Interviewer: What surface does our nanobody cover on its target, the mRNA interferase YafQ from Pseudomonadota?

Designer: In the models, a largely helical face, together with a short loop and some neighbouring strand residues. All structures and binding outcomes here are computed, not measured.

Interviewer: The target sequence is: MARSVSLTNQFKRDIKKQAVQLATPQWIEVMNCLINALPMPAKYHNHPLKGEWVGCMDCHIKPDLVLIYEFDGDDELILHRLGSHSELSIA

The starting nanobody, numbered sequentially rather than by an antibody scheme, is: QVQLVESGGGLVQAGGSLRLSCAASGRTVRIYVMGWFRQAPGKERDIVAAIFWPIDFIYYADSVKGRFTISRDNAKNTVYLQMNSLKPEDTAVYYCNATYYSKNGPYLMDSWGQGTQVTVSS

Structure prediction before any mutation:
């Protein structure tokens, strides 16, 4: 069953800088996987975060384009951040 | 496959308006992006405006912000581009594009319309 998608206010600010990325095959493939609960290809290096982002996942859309997201239950996908490693202050 | 049909192009004087339509038909698919691109003679095809699902984000190229408005009518499966305050540099063939997955297919696909000419005279 497909998930509903929610955006944080910070994510809405992030996508103004990254708007062109939303039309890329990489972005669309990741969204398709997350929304439809499909296996994420290994190239996206999907992994859990720690610290202040505990409960969230890190996904490398591109080598220096990171999506921070989480699931809220079985039916909601929350998008938190989109940006480079330095913009998001992560490694 | 999704079939896209554009309409609404034509000749208009600078400062005028046109409304382009792009009707999508075909098999049921999950569309992630629908938008408009344009190509002037001797130039590459450039994005003009797009609507991104599922995040309901709308993108405009800087050259058209404030003048063009993209919208959709889900009941008619149609995307529109309202073009106001047209300039001669907006002259181009305008193409509709949809980017999608087939219902059960694993591959990202896209479809392009045939294009509609927009000519803005000075």
């Amino acid at each position: 069953m497909a998930r509903s998608v929610s955006l944080t206010n910070q994510f809405k600010r992030d996508i103004k800088k990254q708007a062109v990325q939303l039309a890329t095959p990489q972005w669309i493939e990741v969204m398709n996987c997350l929304i439809n609960a499909l296996p994420m290809p290994a190239k996206y290096h999907n992994h859990p975060l720690k610290g202040e982002w505990v409960g969230c996942m890190d996904c490398h859309i591109k080598p220096d384009l990171v999506l921070i997201y989480e699931f809220d239950g079985d039916d909601e996908l929350i998008l938190h951040r989109l940006g480079s490693h330095s913009e998001l202050s992560i490694a | 496959q999704v079939q896209l049909v554009e309409s609404g192009g034509g000749l208009v004087q600078a400062g005028g308006s046109l409304r382009l339509s792009c009707a999508a038909s075909g098999r049921t698919v999950r569309i992630y992006v629908m938008g408009w691109f344009r190509q002037a003679p001797g130039k590459e095809r450039d994005i003009v405006a797009a609507i991104f699902w599922p995040i309901d984000f709308i993108y405009y190229a800087d050259s058209v912000k404030g003048r063009f408005t993209i919208s959709r009518d889900n009941a008619k499966n149609t995307v529109y581009l309202q073009m106001n305050s047209l300039k001669p540099e907006d002259t181009a063939v305008y193409y509709c594009n949809a980017t999608y997955y087939s219902k059960n297919g694993p591959y990202l696909m896209d479809s392009w319309g045939q294009g509609t000419q927009v000519t803005v005279s000075s």

Each round changes the parent sequence, meaning the best design so far. Do R30H and F52D together cost us anything in binding?

Designer: No, they gain predicted binding and both enter the parent sequence. The starting design has no reliable placement on the target. Now binder Asp52, in CDR2, hydrogen-bonds to target Trp27, while His30, in CDR1, makes no lasting contact. That bond may help, but neither change is isolated.

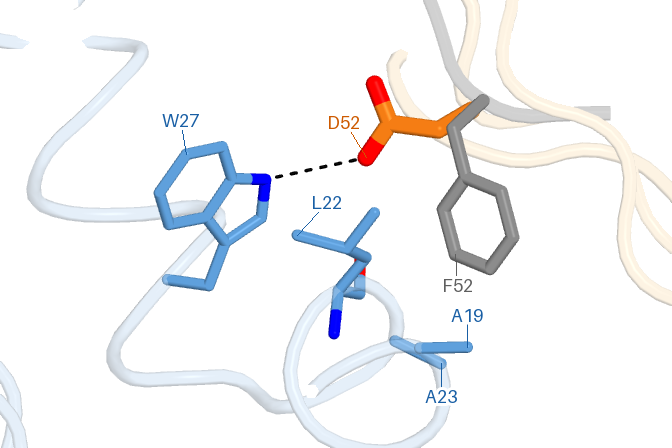
F52D near target Ala19, Leu22, Ala23 and Trp27, with the old side chain gray, the new one orange and target residues blue. Throughout, dashed lines are the polar contacts of just the one model drawn; the description keeps to bonds found in a majority of the models.

Interviewer: If Y101L is adopted, is it worth keeping?

Designer: No, predicted binding declines sharply. Binder Tyr101, in CDR3, rests against target Asn32, and with leucine the model cannot settle on a pose. Leucine lacks the ring and hydroxyl, which may suit that polar neighbour.

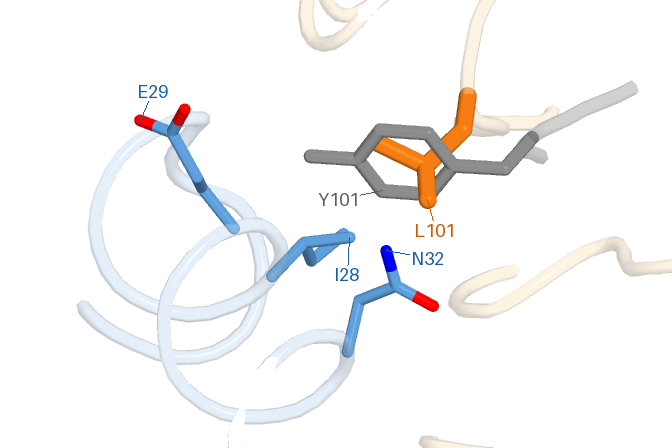
Y101L beside target Ile28, Glu29 and Asn32.

Interviewer: Sort D52F with L108P into a bin: stronger binder, weaker binder or no change.

Designer: A much weaker binder, by prediction. In the parent sequence, Asp52 bonds to target Trp27, and CDR3's Leu108 lies against target Pro25 and Ile28. The variant has no dependable pose, and this round cannot separate the changes.

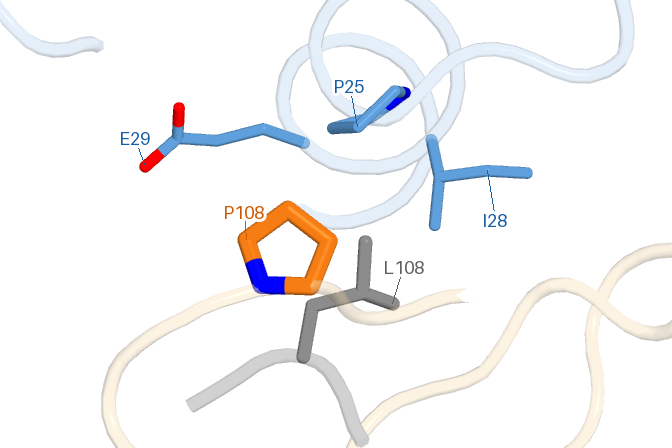
L108P beside target Pro25, Ile28 and Glu29.

Interviewer: Does Y32L with Y101L cost us anything?

Designer: Yes, a great deal of predicted binding. Binder Tyr32, in CDR1, touches target Ile28, Met31 and Asn32, and hydrogen-bonds to Asn32 and Asn36. Leucine cannot make those side-chain bonds, and the placement becomes uncertain. But Y101L does that alone, so the share due to Y32L is unknown.

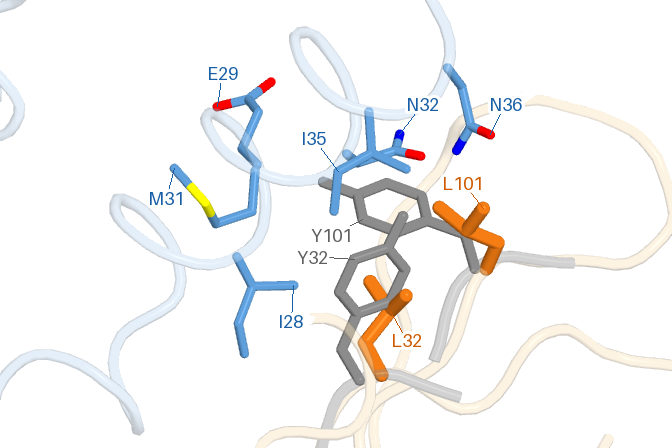
Y32L and Y101L near target Ile28, Glu29, Met31, Asn32, Ile35 and Asn36.

Interviewer: Is L108P by itself worth keeping?

Designer: Yes, predicted binding improves greatly, and it joins the parent sequence. Binder Pro108 keeps leucine's contacts with target Pro25 and Ile28 and adds Glu29. Proline restricts the backbone, so it may steady CDR3.

The pose also shifts. Binder Val33 moves from target Ile28 to Leu22, and framework residues Phe37 and Ile47 meet target Ala23 and Ala19 respectively. Binder Tyr32 gives up its bond to Asn36, and Pro54 eases off target Ile35. The result points to D52F as the trouble in the earlier pairing.

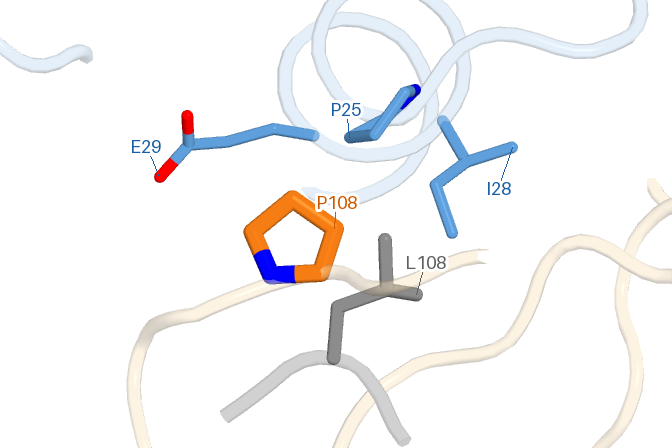
L108P with target Pro25, Ile28 and Glu29.

Interviewer: Which bin does Y32G go in?

Designer: Much weaker, the model predicts. Binder Tyr32 sits against target Ile28 and Asn32 and hydrogen-bonds to the latter. Glycine has no side chain and holds no stable contact, so the lost packing and bond probably explain the drop.

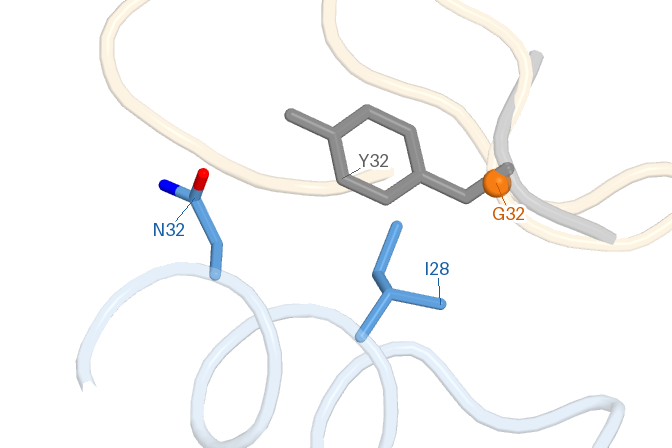
Y32G beside target Ile28 and Asn32.

Interviewer: Is there a cost to D52F with Y100T?

Designer: Yes, a large predicted loss, with no trustworthy pose. Binder Asp52 contacts target Leu22 and bonds to Trp27, whereas Tyr100, in CDR3, only grazes Ile28. Losing that bond is a plausible cause, though Tyr100 could also support the loop's shape.

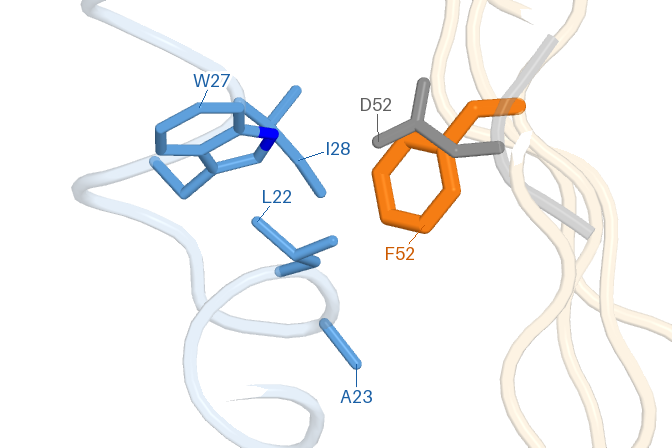
D52F near target Leu22, Ala23, Trp27 and Ile28.

Interviewer: Would A50N with Y101N be worth adopting?

Designer: No, expected binding falls steeply. Binder Ala50, in CDR2, just brushes target Leu22, and Tyr101 covers Ile28 and Asn32. With both asparagines, the placement is unresolved. One puts a polar group near a hydrophobic residue and the other removes a broad ring, so either could be responsible.

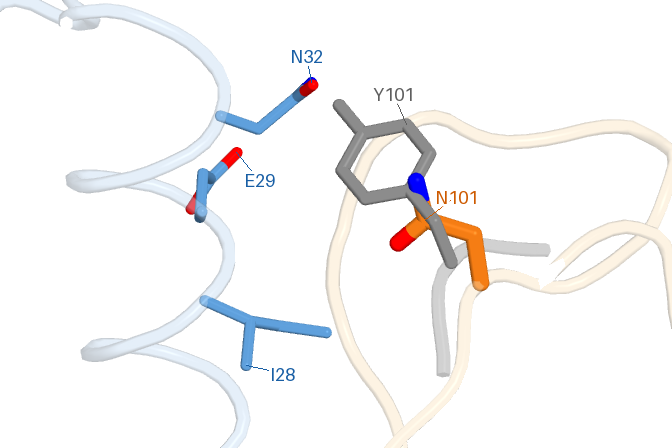
Y101N laid onto the earlier design's pose, near target Ile28, Glu29 and Asn32.

Interviewer: Stronger, weaker or no change for D110G?

Designer: Far weaker in the prediction, and without a convincing pose. Binder Asp110, in CDR3, leans on target Pro25. Glycine removes that side chain and frees the backbone, which may loosen the loop around Pro108.

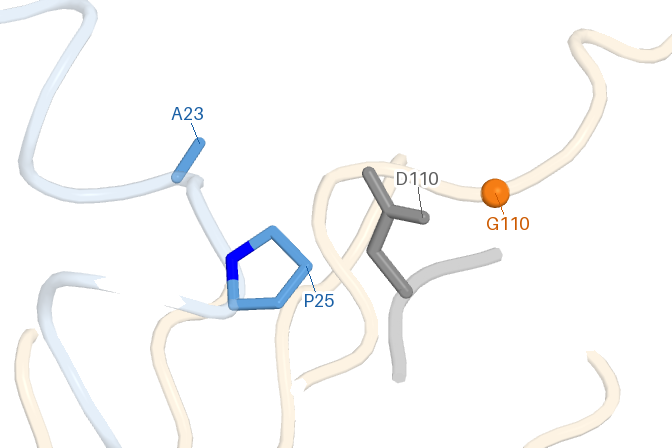
D110G laid onto the earlier design's pose, near target Ala23 and Pro25.

Interviewer: Do we lose anything with V33T and K103P?

Designer: Yes, predicted binding drops heavily. Binder Thr33, in CDR1, keeps valine's contact with target Leu22 and adds a hydrogen bond to its backbone. Binder position 103, in CDR3, has no persistent contact as lysine or proline. Elsewhere, binder Ile55 trades target Met31 for Trp27, and Phe57 loses Leu7. These contacts don't clearly explain so large a drop.

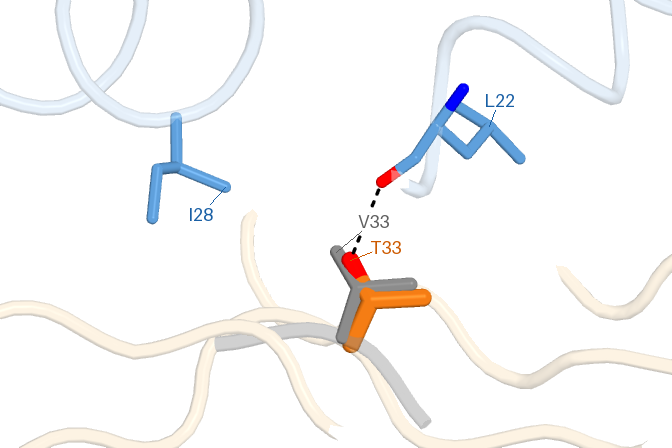
V33T beside target Leu22 and Ile28.

Interviewer: Are Y101F and P108Q worth keeping together?

Designer: No, modelled binding declines badly, and no firm pose remains. Binder Tyr101 meets target Ile28 and Asn32, and Pro108 meets Pro25, Ile28 and Glu29. Phenylalanine removes the hydroxyl and glutamine releases proline's constraint, but we cannot tell which matters.

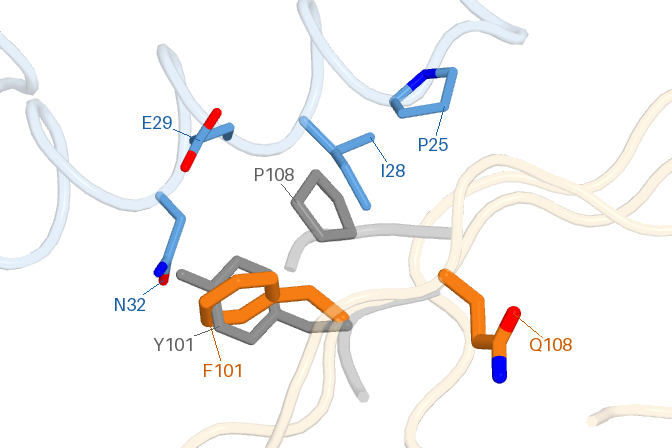
P108Q and Y101F laid onto the earlier design's pose, near target Pro25, Ile28, Glu29 and Asn32.

Interviewer: Which bin for P54M?

Designer: A stronger predicted binder, so it becomes the parent sequence. Binder Pro54, in CDR2, only skims target Val5 and Ile35. Methionine settles against Ile28 and Met31, and its long, flexible, nonpolar side chain probably fits that hydrophobic helix surface better. The hydrogen bond to target Asn32 also passes from binder Tyr32 to Tyr101.

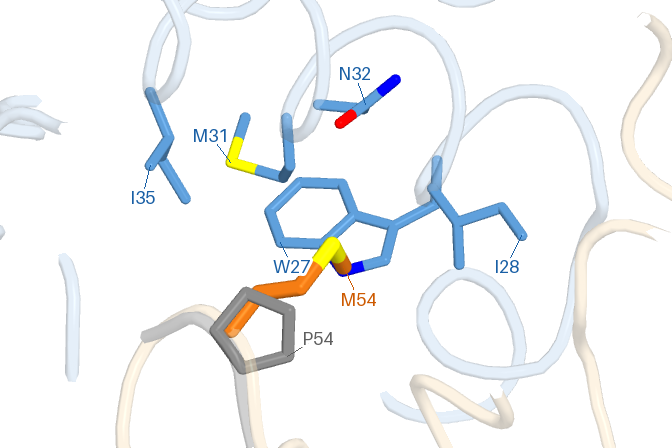
P54M among target Trp27, Ile28, Met31, Asn32 and Ile35.

Interviewer: Does V33T alone cost us anything?

Designer: No, predicted binding roughly holds, and the parent sequence keeps valine. Binder Thr33 exchanges packing against target Leu22 for a hydrogen bond to its backbone, apparently an even trade. That casts suspicion on K103P in the earlier pair, perhaps through loop shape, though the parent sequence differs.

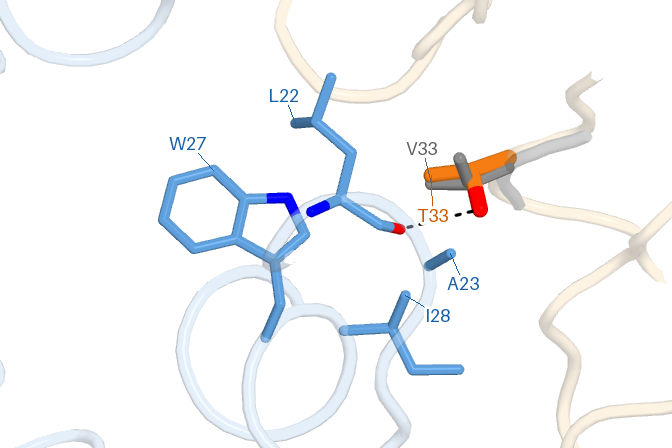
V33T near target Leu22, Ala23, Trp27 and Ile28.

Interviewer: If I55V and Y59T are adopted, are they worth keeping?

Designer: No, computed binding is far poorer, with an uncertain placement. In CDR2, Ile55 reaches target Val5, Leu7 and Met31, while Tyr59 lies along Lys16 and Ala19. Both replacements are smaller and may leave gaps, but neither is tested alone.

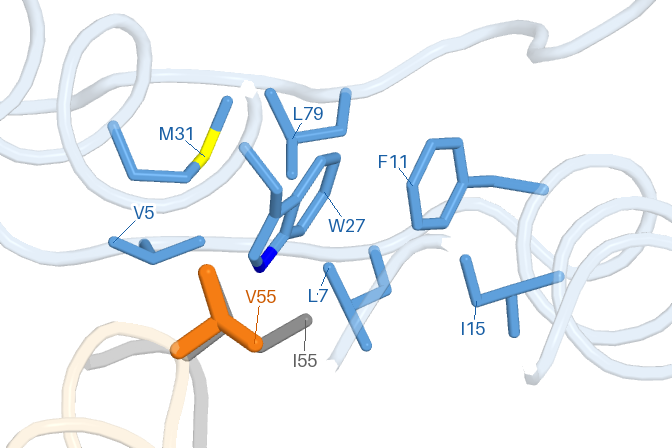
I55V among target Val5, Leu7, Phe11, Ile15, Trp27, Met31 and Leu79.

Interviewer: Sort Y59K with P108Y for me.

Designer: A much weaker predicted binder, with no settled pose. Binder Tyr59 contacts target Lys16 and Ala19, so a lysine there could be repelled by Lys16. Tyrosine may also be too bulky where Pro108 meets target Pro25, Ile28 and Glu29. Either could account for the loss.

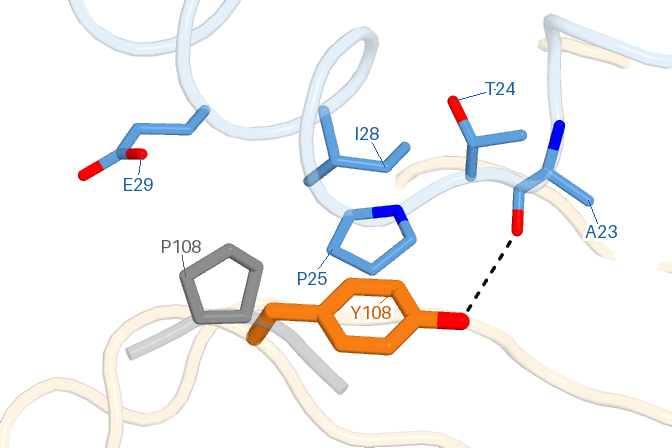
P108Y near target Ala23, Thr24, Pro25, Ile28 and Glu29.

Interviewer: Does D52F with T99V cost us binding?

Designer: No, the pair gains predicted binding and is carried forward. Binder position 52 gives up its bond to target Trp27, and phenylalanine nestles against Leu22 and Ala23. In CDR3, Val99 keeps threonine's contacts with target Ala23, Thr24 and Ile28 and adds Pro25. Nearby, binder Val33 moves from Leu22 to Ala23, Phe37 gains Val20 and Met54 gains Asn32, while Phe57 loses Leu22 and Tyr59 loses Lys16.

Interviewer: How does that square with the other D52F rounds?

Designer: The bond to Trp27 is evidently dispensable here. Phenylalanine may need the more hydrophobic surroundings that Met54 and Val99 provide, but neither change in this pair earns the credit alone.

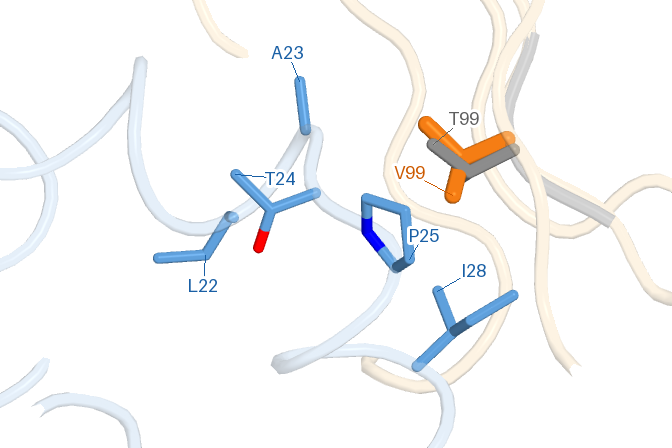
T99V beside target Leu22, Ala23, Thr24, Pro25 and Ile28.

Interviewer: On this parent sequence, is Y101L worth keeping?

Designer: No, predicted binding falls sharply and the pose is again unreliable. Binder Tyr101 now both covers target Ile28 and Asn32 and hydrogen-bonds to Asn32. Leucine also fails on the earlier parent sequence, which lacks that bond, so the ring's shape probably matters too.

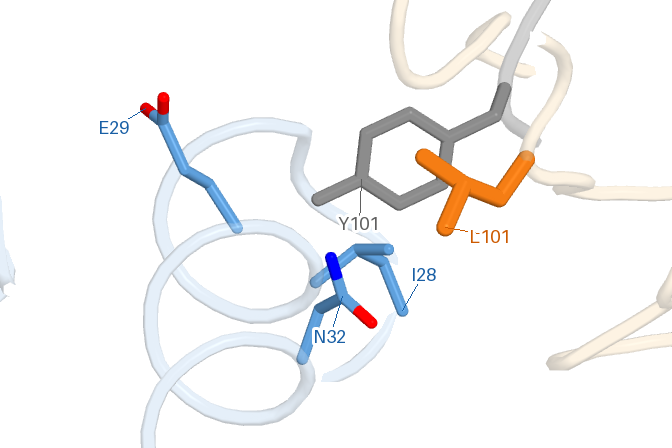
Y101L with target Ile28, Glu29 and Asn32.

Interviewer: Which design comes out best overall?

Designer: The one carrying R30H, P54M, T99V and L108P, with position 52 back at its original phenylalanine. It is predicted to bind far better than the start, and its modelled interface is confident.

Its sequence is: QVQLVESGGGLVQAGGSLRLSCAASGRTVHIYVMGWFRQAPGKERDIVAAIFWMIDFIYYADSVKGRFTISRDNAKNTVYLQMNSLKPEDTAVYYCNAVYYSKNGPYPMDSWGQGTQVTVSS

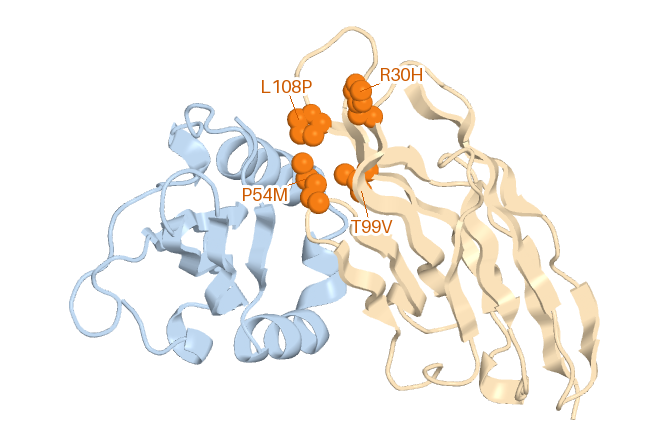
The whole final complex, with the target pale blue, the binder pale orange and side chains that differ from the start as orange spheres.

Interviewer: So what does this target want from a binder?

Designer: The predictions favor close, mostly nonpolar packing around target Pro25 and Ile28. That means proline at binder position 108, a long hydrophobic side chain at 54, and tyrosines at 32 and 101, with Tyr101 bonding to target Asn32. Binder Val99 and Asp110 complete the cover over Pro25.

Binder Phe52, Val33, Phe37, Ile47 and Tyr59 spread over target Ala19, Val20, Leu22 and Ala23, while Ile55 and Phe57 extend toward target Leu7. Position 33 tolerates threonine, and the choice between aspartate and phenylalanine at 52 appears to depend on the rest of the binder.

The clearest things to avoid are glycine at 32 or 110 and leucine at 101. The predictions also caution against shrinking 55 and 59, putting proline at 103 or replacing Pro108, though that evidence comes from paired changes. Extra positive charge near target Lys16 looks unpromising too, since binder Lys65 already sits close to it.